# Fitting a nanobody to the helices of ribonuclease P protein component 4

How does a binder grip a surface that is both oily and positively charged? On ribonuclease P protein component 4 from Methanocella, the site lay across helices where leucine, isoleucine and methionine sat among arginines. Arginine complicates matters, because its tip is charged while its stem is hydrocarbon.

Nothing here was tested at the bench: every structure and every effect on binding was a model's prediction.

Target sequence: MKGKSKKGRDQRSFNVDLANQRIERLFEMAAEVYPERPDLADRYVDIARRISMRHRVSIPRELKRNVCKDCYAYLRPGSNARVRADGHNVVITCLKCGGVRRYPYK

Starting nanobody: QVQLVESGGGLVQAGGSLRLACIASGRAFILMVMAWFRQAPGKEREFVAAIDLILDSTYYGESVKGRFTISRDNAKNTVYLQMNRLKPEDTAVYFCAANISYDLDVERPENYDFWGQGTQVTVSS

Predicted starting complex, target first:
Amino acid sequence: MKGKSKKGRDQRSFNVDLANQRIERLFEMAAEVYPERPDLADRYVDIARRISMRHRVSIPRELKRNVCKDCYAYLRPGSNARVRADGHNVVITCLKCGGVRRYPYK
Amino acid sequence: QVQLVESGGGLVQAGGSLRLACIASGRAFILMVMAWFRQAPGKEREFVAAIDLILDSTYYGESVKGRFTISRDNAKNTVYLQMNRLKPEDTAVYFCAANISYDLDVERPENYDFWGQGTQVTVSS
């Protein structure tokens, strides 16, 4: 008998892919709903974070910038988030809680 | 907090059709995986169909593929199970279930957090 079966590895790969699809869809939904219901946008990204933690799947880096690392609000640049360039960094300020994060240019 | 109310069960002749409805109360309808399970007397609960409302993906048990269709109506917070070409073997209590914990195995009843009371479907030969 081989160790962990090929079916077991295939199931884990399928589960990771499904979790990623749900995470990406939830961020799309948050962007669509934010102008009218920012409270729902916050809820959608909260659920994406729960999926990420439950299934140990990282939220893609580009999407992490749309979530405040301090208060976890969905961040829309130009609305509830201020984005500035600082030499070699992108600086994102959450206008809800005041949290500031710096990211190097992509 | 989610409450589920099924309707549409009844008695039908073999070859006939029924449409079950499950109305979900609560705010998070479009964030759920909703499913139908059925249980005949003396048998274990069997997976029938599920819909992932985030991904708009559908899943069917082998015994119902091609005959049953699960669908949604977001305006009414309702999931439907259209059951066509019914057989006596489809006789069971049908339960609506909702999973908001985002477990990935939609066919396991233990992954569903909320359940309806069930509706009887009886298919006469």
């Amino acid at each position: 008998m081989k160790g962990k079966s090929k079916k077991g590895r295939d199931q884990r790969s399928f589960n990771v892919d499904l979790a990623n699809q749900r995470i990406e869809r939830l961020f799309e939904m948050a962007a669509e709903v934010y102008p009218e219901r920012p409270d729902l946008a916050d809820r959608y990204v909260d659920i994406a974070r729960r999926i990420s933690m439950r299934h140990r799947v990282s939220i893609p880096r580009e999407l992490k910038r749309n979530v405040c690392k301090d208060c976890y609000a969905y961040l829309r640049p130009g609305s509830n988030a201020r984005v500035r360039a600082d030499g070699h960094n992108v600086v994102i300020t959450c206008l809800k809680c005041g949290g500031v994060r710096r990211y190097p240019y992509k | 907090q989610v409450q589920l109310v099924e309707s549409g069960g009844g008695l039908v002749q073999a070859g006939g059709s029924l449409r079950l409805a499950c109305i979900a109360s609560g705010r998070a309808f479009i964030l759920m995986v909703m499913a139908w399970f059925r249980q005949a007397p003396g048998k274990e609960r069997e997976f029938v169909a599920a819909i992932d409302l985030i991904l708009d993906s559908t899943y069917y048990g082998e015994s119902v593929k091609g005959r049953f269709t699960i669908s949604r109506d977001n305006a009414k917070n309702t999931v439907y199970l259209q059951m066509n070409r019914l057989k006596p073997e489809d006789t069971a209590v049908y339960f609506c279930a909702a999973n908001i914990s985002y477990d990935l195995d939609v066919e396991r009843p233990e992954n569903y957090d909320f359940w309806g009371q069930g509706t009887q479907v009886t298919v006469s030969s």

Numbering runs sequentially along each chain, without an antibody scheme. Every mutation was made in the binder, on the running best, which stayed in place unless outperformed.

## Trial 1: I54E

I54E, in CDR2, underperformed the starting design in silico. Isoleucine had rested against target R22, R25 and L26; with glutamate, the binder could not be placed reliably. Despite the nearby arginines, this spot probably called for hydrocarbon.

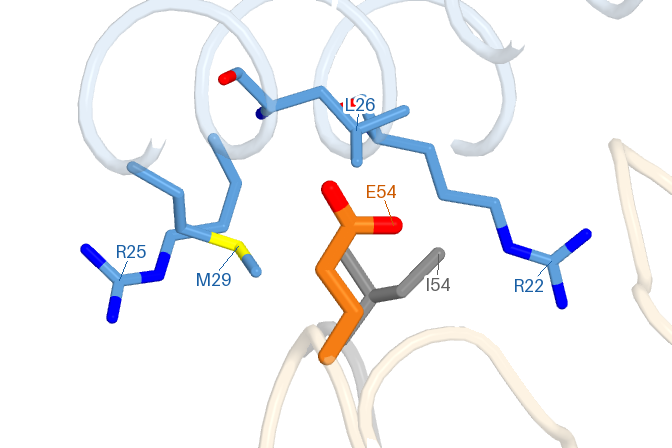
I54E laid onto the earlier pose near target R22, R25 and L26, with the old side chain gray, the new one orange and target residues blue. Throughout, dashed lines are the polar contacts of just the one model drawn; some don't hold up in repeat predictions, and the text doesn't count them.

## Trial 2: L55V

Next door, L55V scored level with the running best. Valine kept leucine's contacts with target Q21 and R22, so a shorter nonpolar side chain apparently sufficed. Leucine stayed.

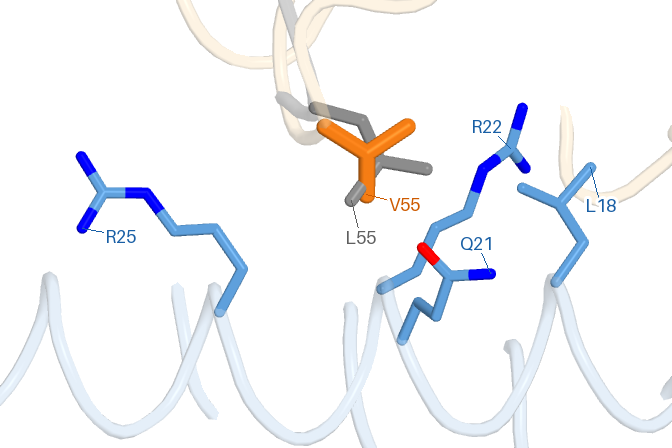
L55V beside target Q21 and R22.

## Trial 3: L31I, L55N, L104H

Together, L31I, L55N and L104H made binding less likely, by the model. The leucines had covered target Y44 and I47 from CDR1, Q21 and R22 from CDR2, and N15, L18, R22 and H55 from CDR3. No dependable pose emerged. Added polarity may have hurt, but no single mutation could be blamed.

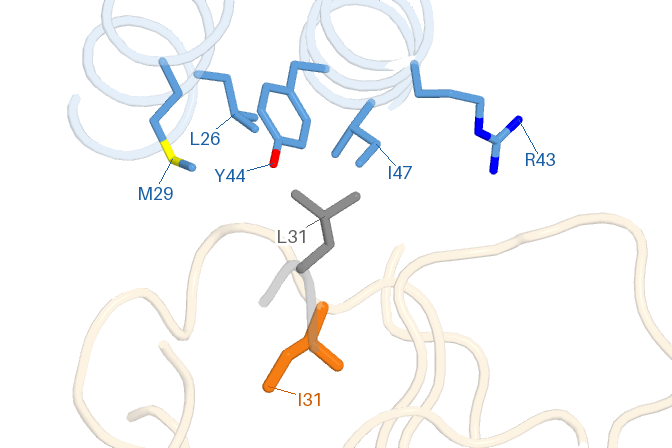
L31I with target M29, Y44 and I47.

## Trial 4: I54Y

I54Y scored below the running best. Isoleucine's fit against target R22, R25 and L26 gave way to an uncertain placement, perhaps because the ring was too bulky.

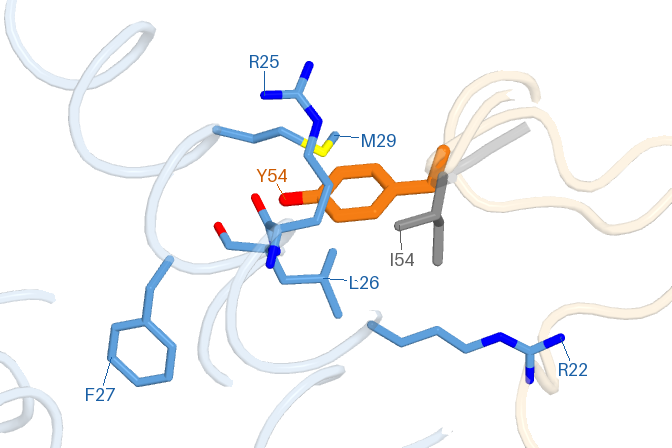
I54Y laid onto the earlier pose near target R22, R25 and L26.

## Trial 5: D103E

In CDR3, D103E outperformed the running best in silico and was carried forward. Aspartate had formed a salt bridge with target R54. Glutamate kept it, also lay against that arginine, and added a backbone hydrogen bond to target R22. The extra methylene plausibly let charge pairing and packing coexist.

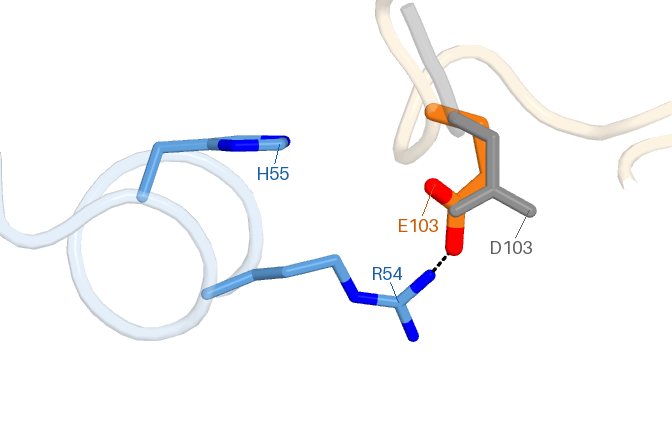
D103E with target R54 and H55.

## Trial 6: I54Y

On this background, I54Y scored far below the running best. Isoleucine had been touching target R25 and L26, and tyrosine again left the pose unresolved, consistent with limited room.

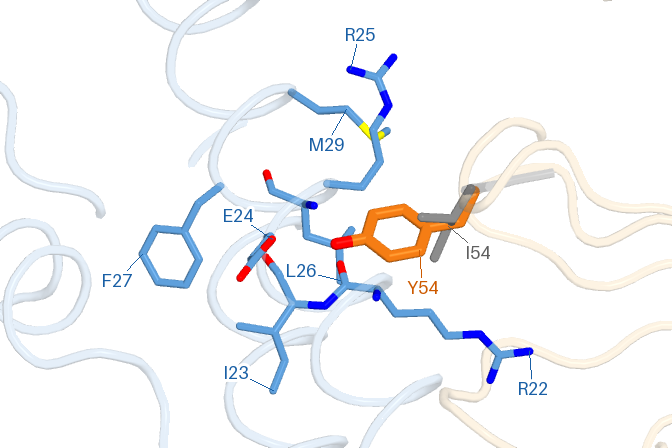
I54Y laid onto the earlier pose beside target R25 and L26.

## Trial 7: A28D

With A28D in CDR1, the binder was far more likely to bind, by the model, and became the running best. Alanine had only grazed target R43, whereas aspartate formed a salt bridge with it. The mutation seemed to exploit an available charge while sacrificing little packing.

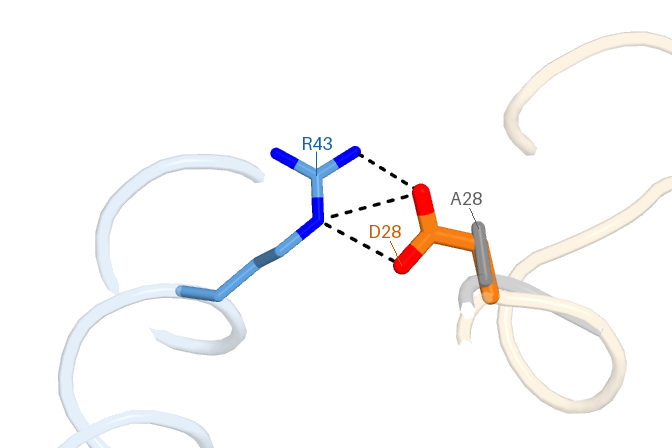
A28D beside target R43.

## Trial 8: Y102V

Y102V, in CDR3, scored above the running best and was kept. Tyrosine had leaned on target I51 and R54, with a backbone hydrogen bond to H55. Valine preserved all of this and reached target R50 too, suggesting that a compact side chain settled more closely against the helix.

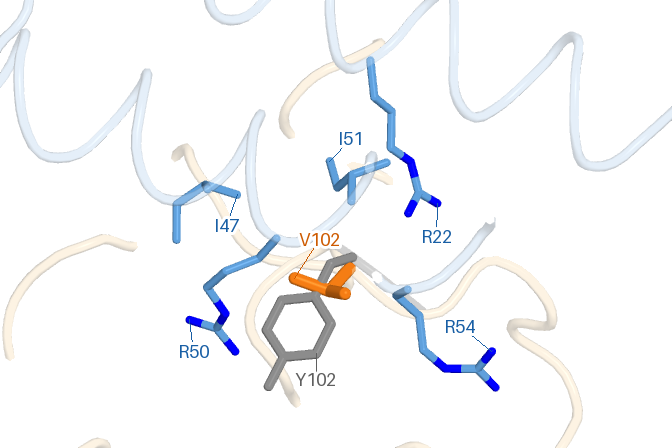
Y102V with target R50, I51 and R54.

## Trial 9: M32L

The CDR1 mutation M32L underperformed in silico. Neither side chain held a lasting contact with the target, although binder D28 gained packing against target R43. The contacts did not explain the decline.

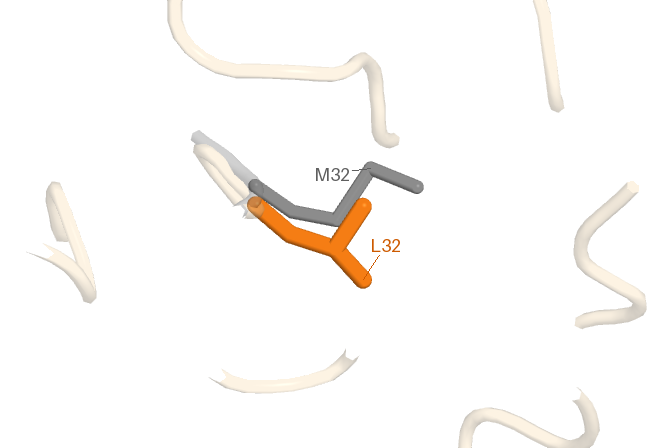
M32L, with no target residue close enough to draw.

## Trial 10: I54L

I54L left the design less likely to bind, by the model. Leucine added target R22 and M29 to isoleucine's R25 and L26, but binder S101 lost its hydrogen bond to R22. Touching more residues was not enough; the different branching may have disturbed that arginine.

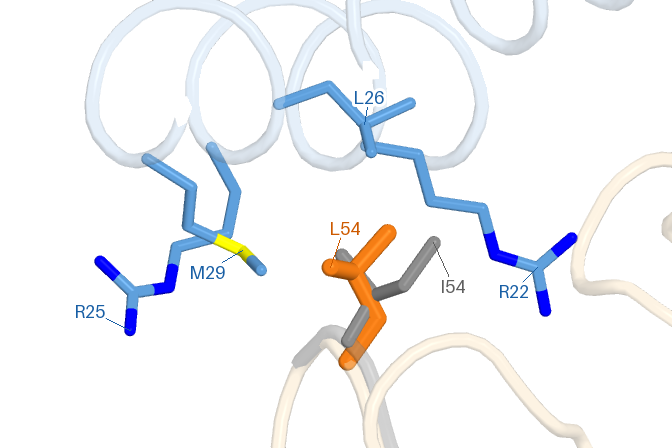
I54L among target R22, R25, L26 and M29.

## Trial 11: L31M, D52Q, L55T

The combination of L31M, D52Q and L55T scored far below the running best. Binder L31 had met target Y44, D52 had paired with R22, and L55 had covered Q21, R22 and R25. The variant had no trustworthy pose. Neutralizing D52 was a plausible cause, though not an isolated one.

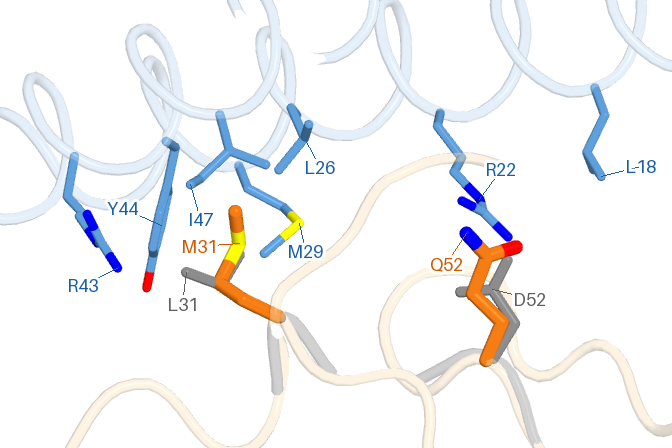
L31M and D52Q laid onto the earlier pose near target R22 and Y44.

## Trial 12: E107A

E107A, in CDR3, made no appreciable difference in silico and was not retained. Neither residue engaged the target consistently, so this charge appeared dispensable.

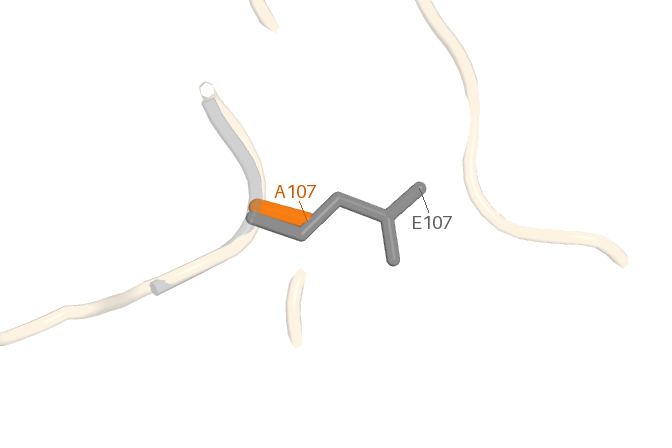
E107A, with no target residue near enough to draw.

## Trial 13: L31D

L31D made binding far less likely, by the model. Aspartate kept leucine's contact with target Y44, added I47 and formed a salt bridge with R43, while binder D28 lost its own bridge to R43. The new acid apparently displaced an existing partner and brought charge against a hydrophobic patch.

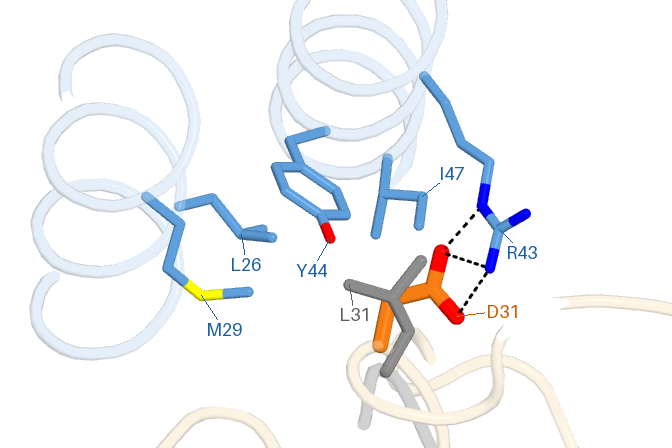
L31D with target R43, Y44 and I47.

## Trial 14: D52L, L55K, L104G

D52L, L55K and L104G together underperformed by a wide margin in silico, and the model could not settle on a pose. They removed the acid paired with target R22, put a positive charge where leucine had met Q21, R22 and R25, and deleted the side chain covering N15, L18, A19, R22 and H55. Any of these could have mattered.

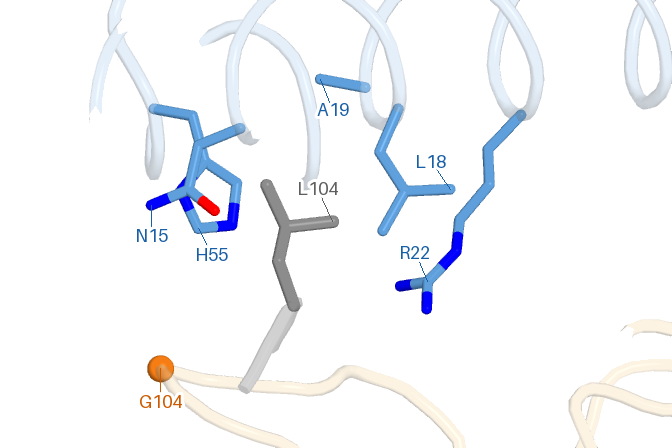
L104G laid onto the earlier pose near target N15, L18, R22 and H55.

## Trial 15: D28E, V33P, L104K

The design carrying D28E, V33P and L104K scored far below the running best. It adopted a different pose, in which position 28 traded its bridge to target R43 for contact with M29, and position 33 lost its faint touch on R22. Position 104 left the patch around target L18, and its lysine landed near the like-charged R43. Individual effects could not be separated.

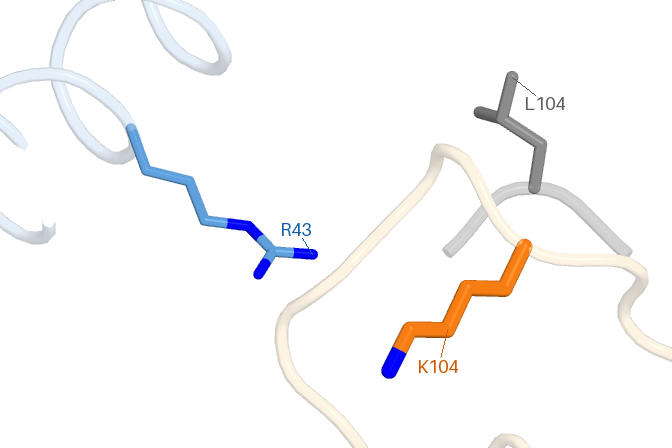
L104K near target R43, with the old binder laid onto the new pose.

## Trial 16: I100V

With I100V in CDR3, the design was about as likely to bind, by the model. Both side chains touched target I47, so the extra carbon seemed unimportant. Isoleucine remained.

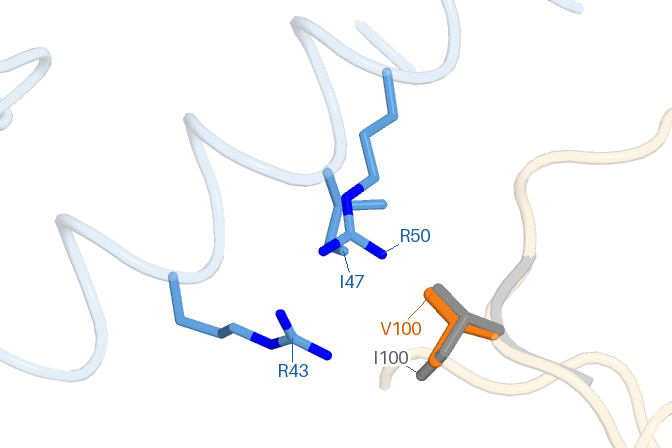
I100V near target I47 and R50.

## Trial 17: R27E

R27E, in CDR1, scored on a par with the running best and was not adopted. It replaced a like-charge approach to target R43 with a salt bridge to R37. The contacts left unexplained why this brought no gain, though exposed charge pairs often contribute little.

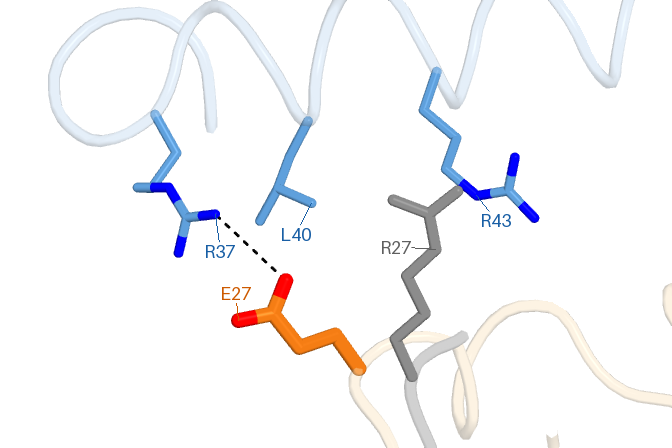
R27E with target R37, L40 and R43.

## Trial 18: L31I, M32L, N99M

L31I, M32L and N99M jointly outperformed the running best in silico, and all were carried forward. Position 31 let go of target Y44, position 32 gained I47, and position 99, in CDR3, still made no sustained contact.

Their neighbors rearranged too. Binder I30 left target M29 for R43 and Y44, binder D28 exchanged its salt bridge for a backbone hydrogen bond to R43, and binder I100 lost target I47. Since M32L alone had scored lower, the benefit probably depended on the accompanying mutations, perhaps through a reseated CDR1.

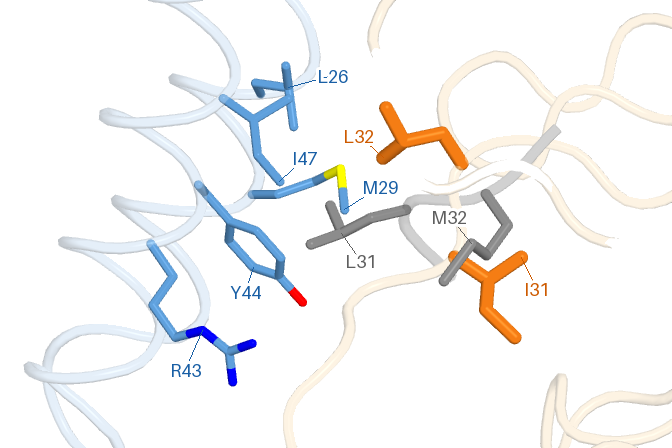
L31I and M32L with target R43, Y44 and I47.

## Trial 19: I54E

Here I54E scored far below the running best. Isoleucine had covered target R22, R25 and L26. Glutamate touched L26 and M29 and made a backbone hydrogen bond to R25, but formed no salt bridge. Its charge probably sat uncompensated against nonpolar surface.

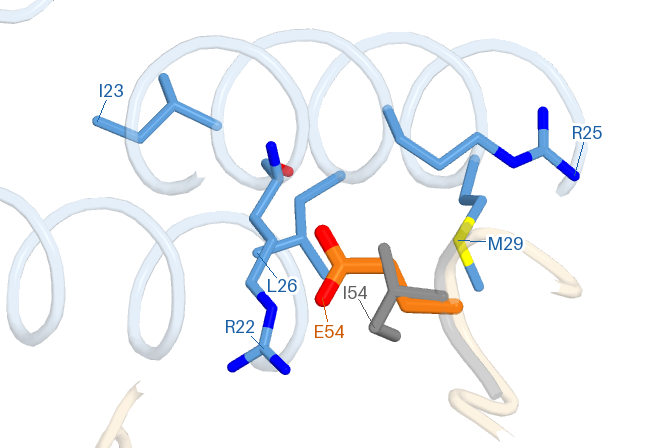
I54E among target R22, R25, L26 and M29.

## What the predictions favored on this target

The best design came from trial 18 and carried A28D, L31I, M32L, N99M, Y102V and D103E. It was far more likely to bind than the start, by the model, and its interface was predicted with confidence.

Final nanobody: QVQLVESGGGLVQAGGSLRLACIASGRDFIILVMAWFRQAPGKEREFVAAIDLILDSTYYGESVKGRFTISRDNAKNTVYLQMNRLKPEDTAVYFCAAMISVELDVERPENYDFWGQGTQVTVSS

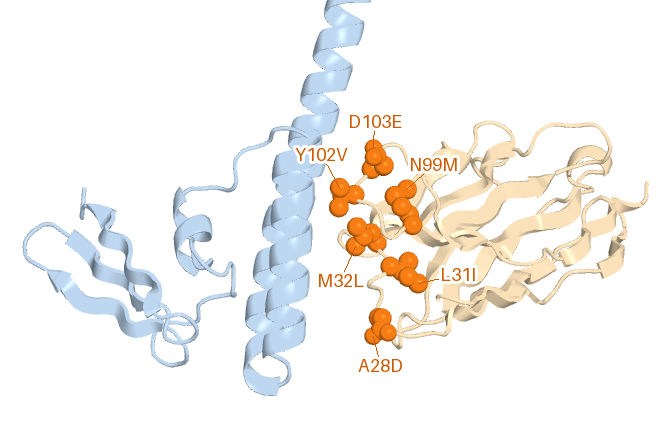
The final complex, with the target pale blue, the binder pale orange and side chains that differ from the start as orange spheres.

The predictions favored an aliphatic contact surface with a few well-placed acids. In CDR1, binder I30 and L32 covered target I47, with I30 also reaching L40, R43 and Y44. In CDR2, position 54 preferred isoleucine against target R22, R25 and L26, while 55 accepted leucine or valine. In CDR3, compact V102 suited target R50, I51 and R54, and L104 covered N15, L18, R22 and H55.

The favored acids were binder D52 at target R22, E103 at R54, and D28 at R43, although D28 ended with a backbone hydrogen bond in place of its bridge. The evidence for D52 and L104 came only from contacts and combined mutations.

The model disfavored glutamate, tyrosine and even leucine at binder position 54, aspartate at 31, and combinations that stripped away D52 or L104. Nearby arginines alone did not justify an acid: on this target, a new charge was favored where it found a free partner and left the nonpolar packing intact.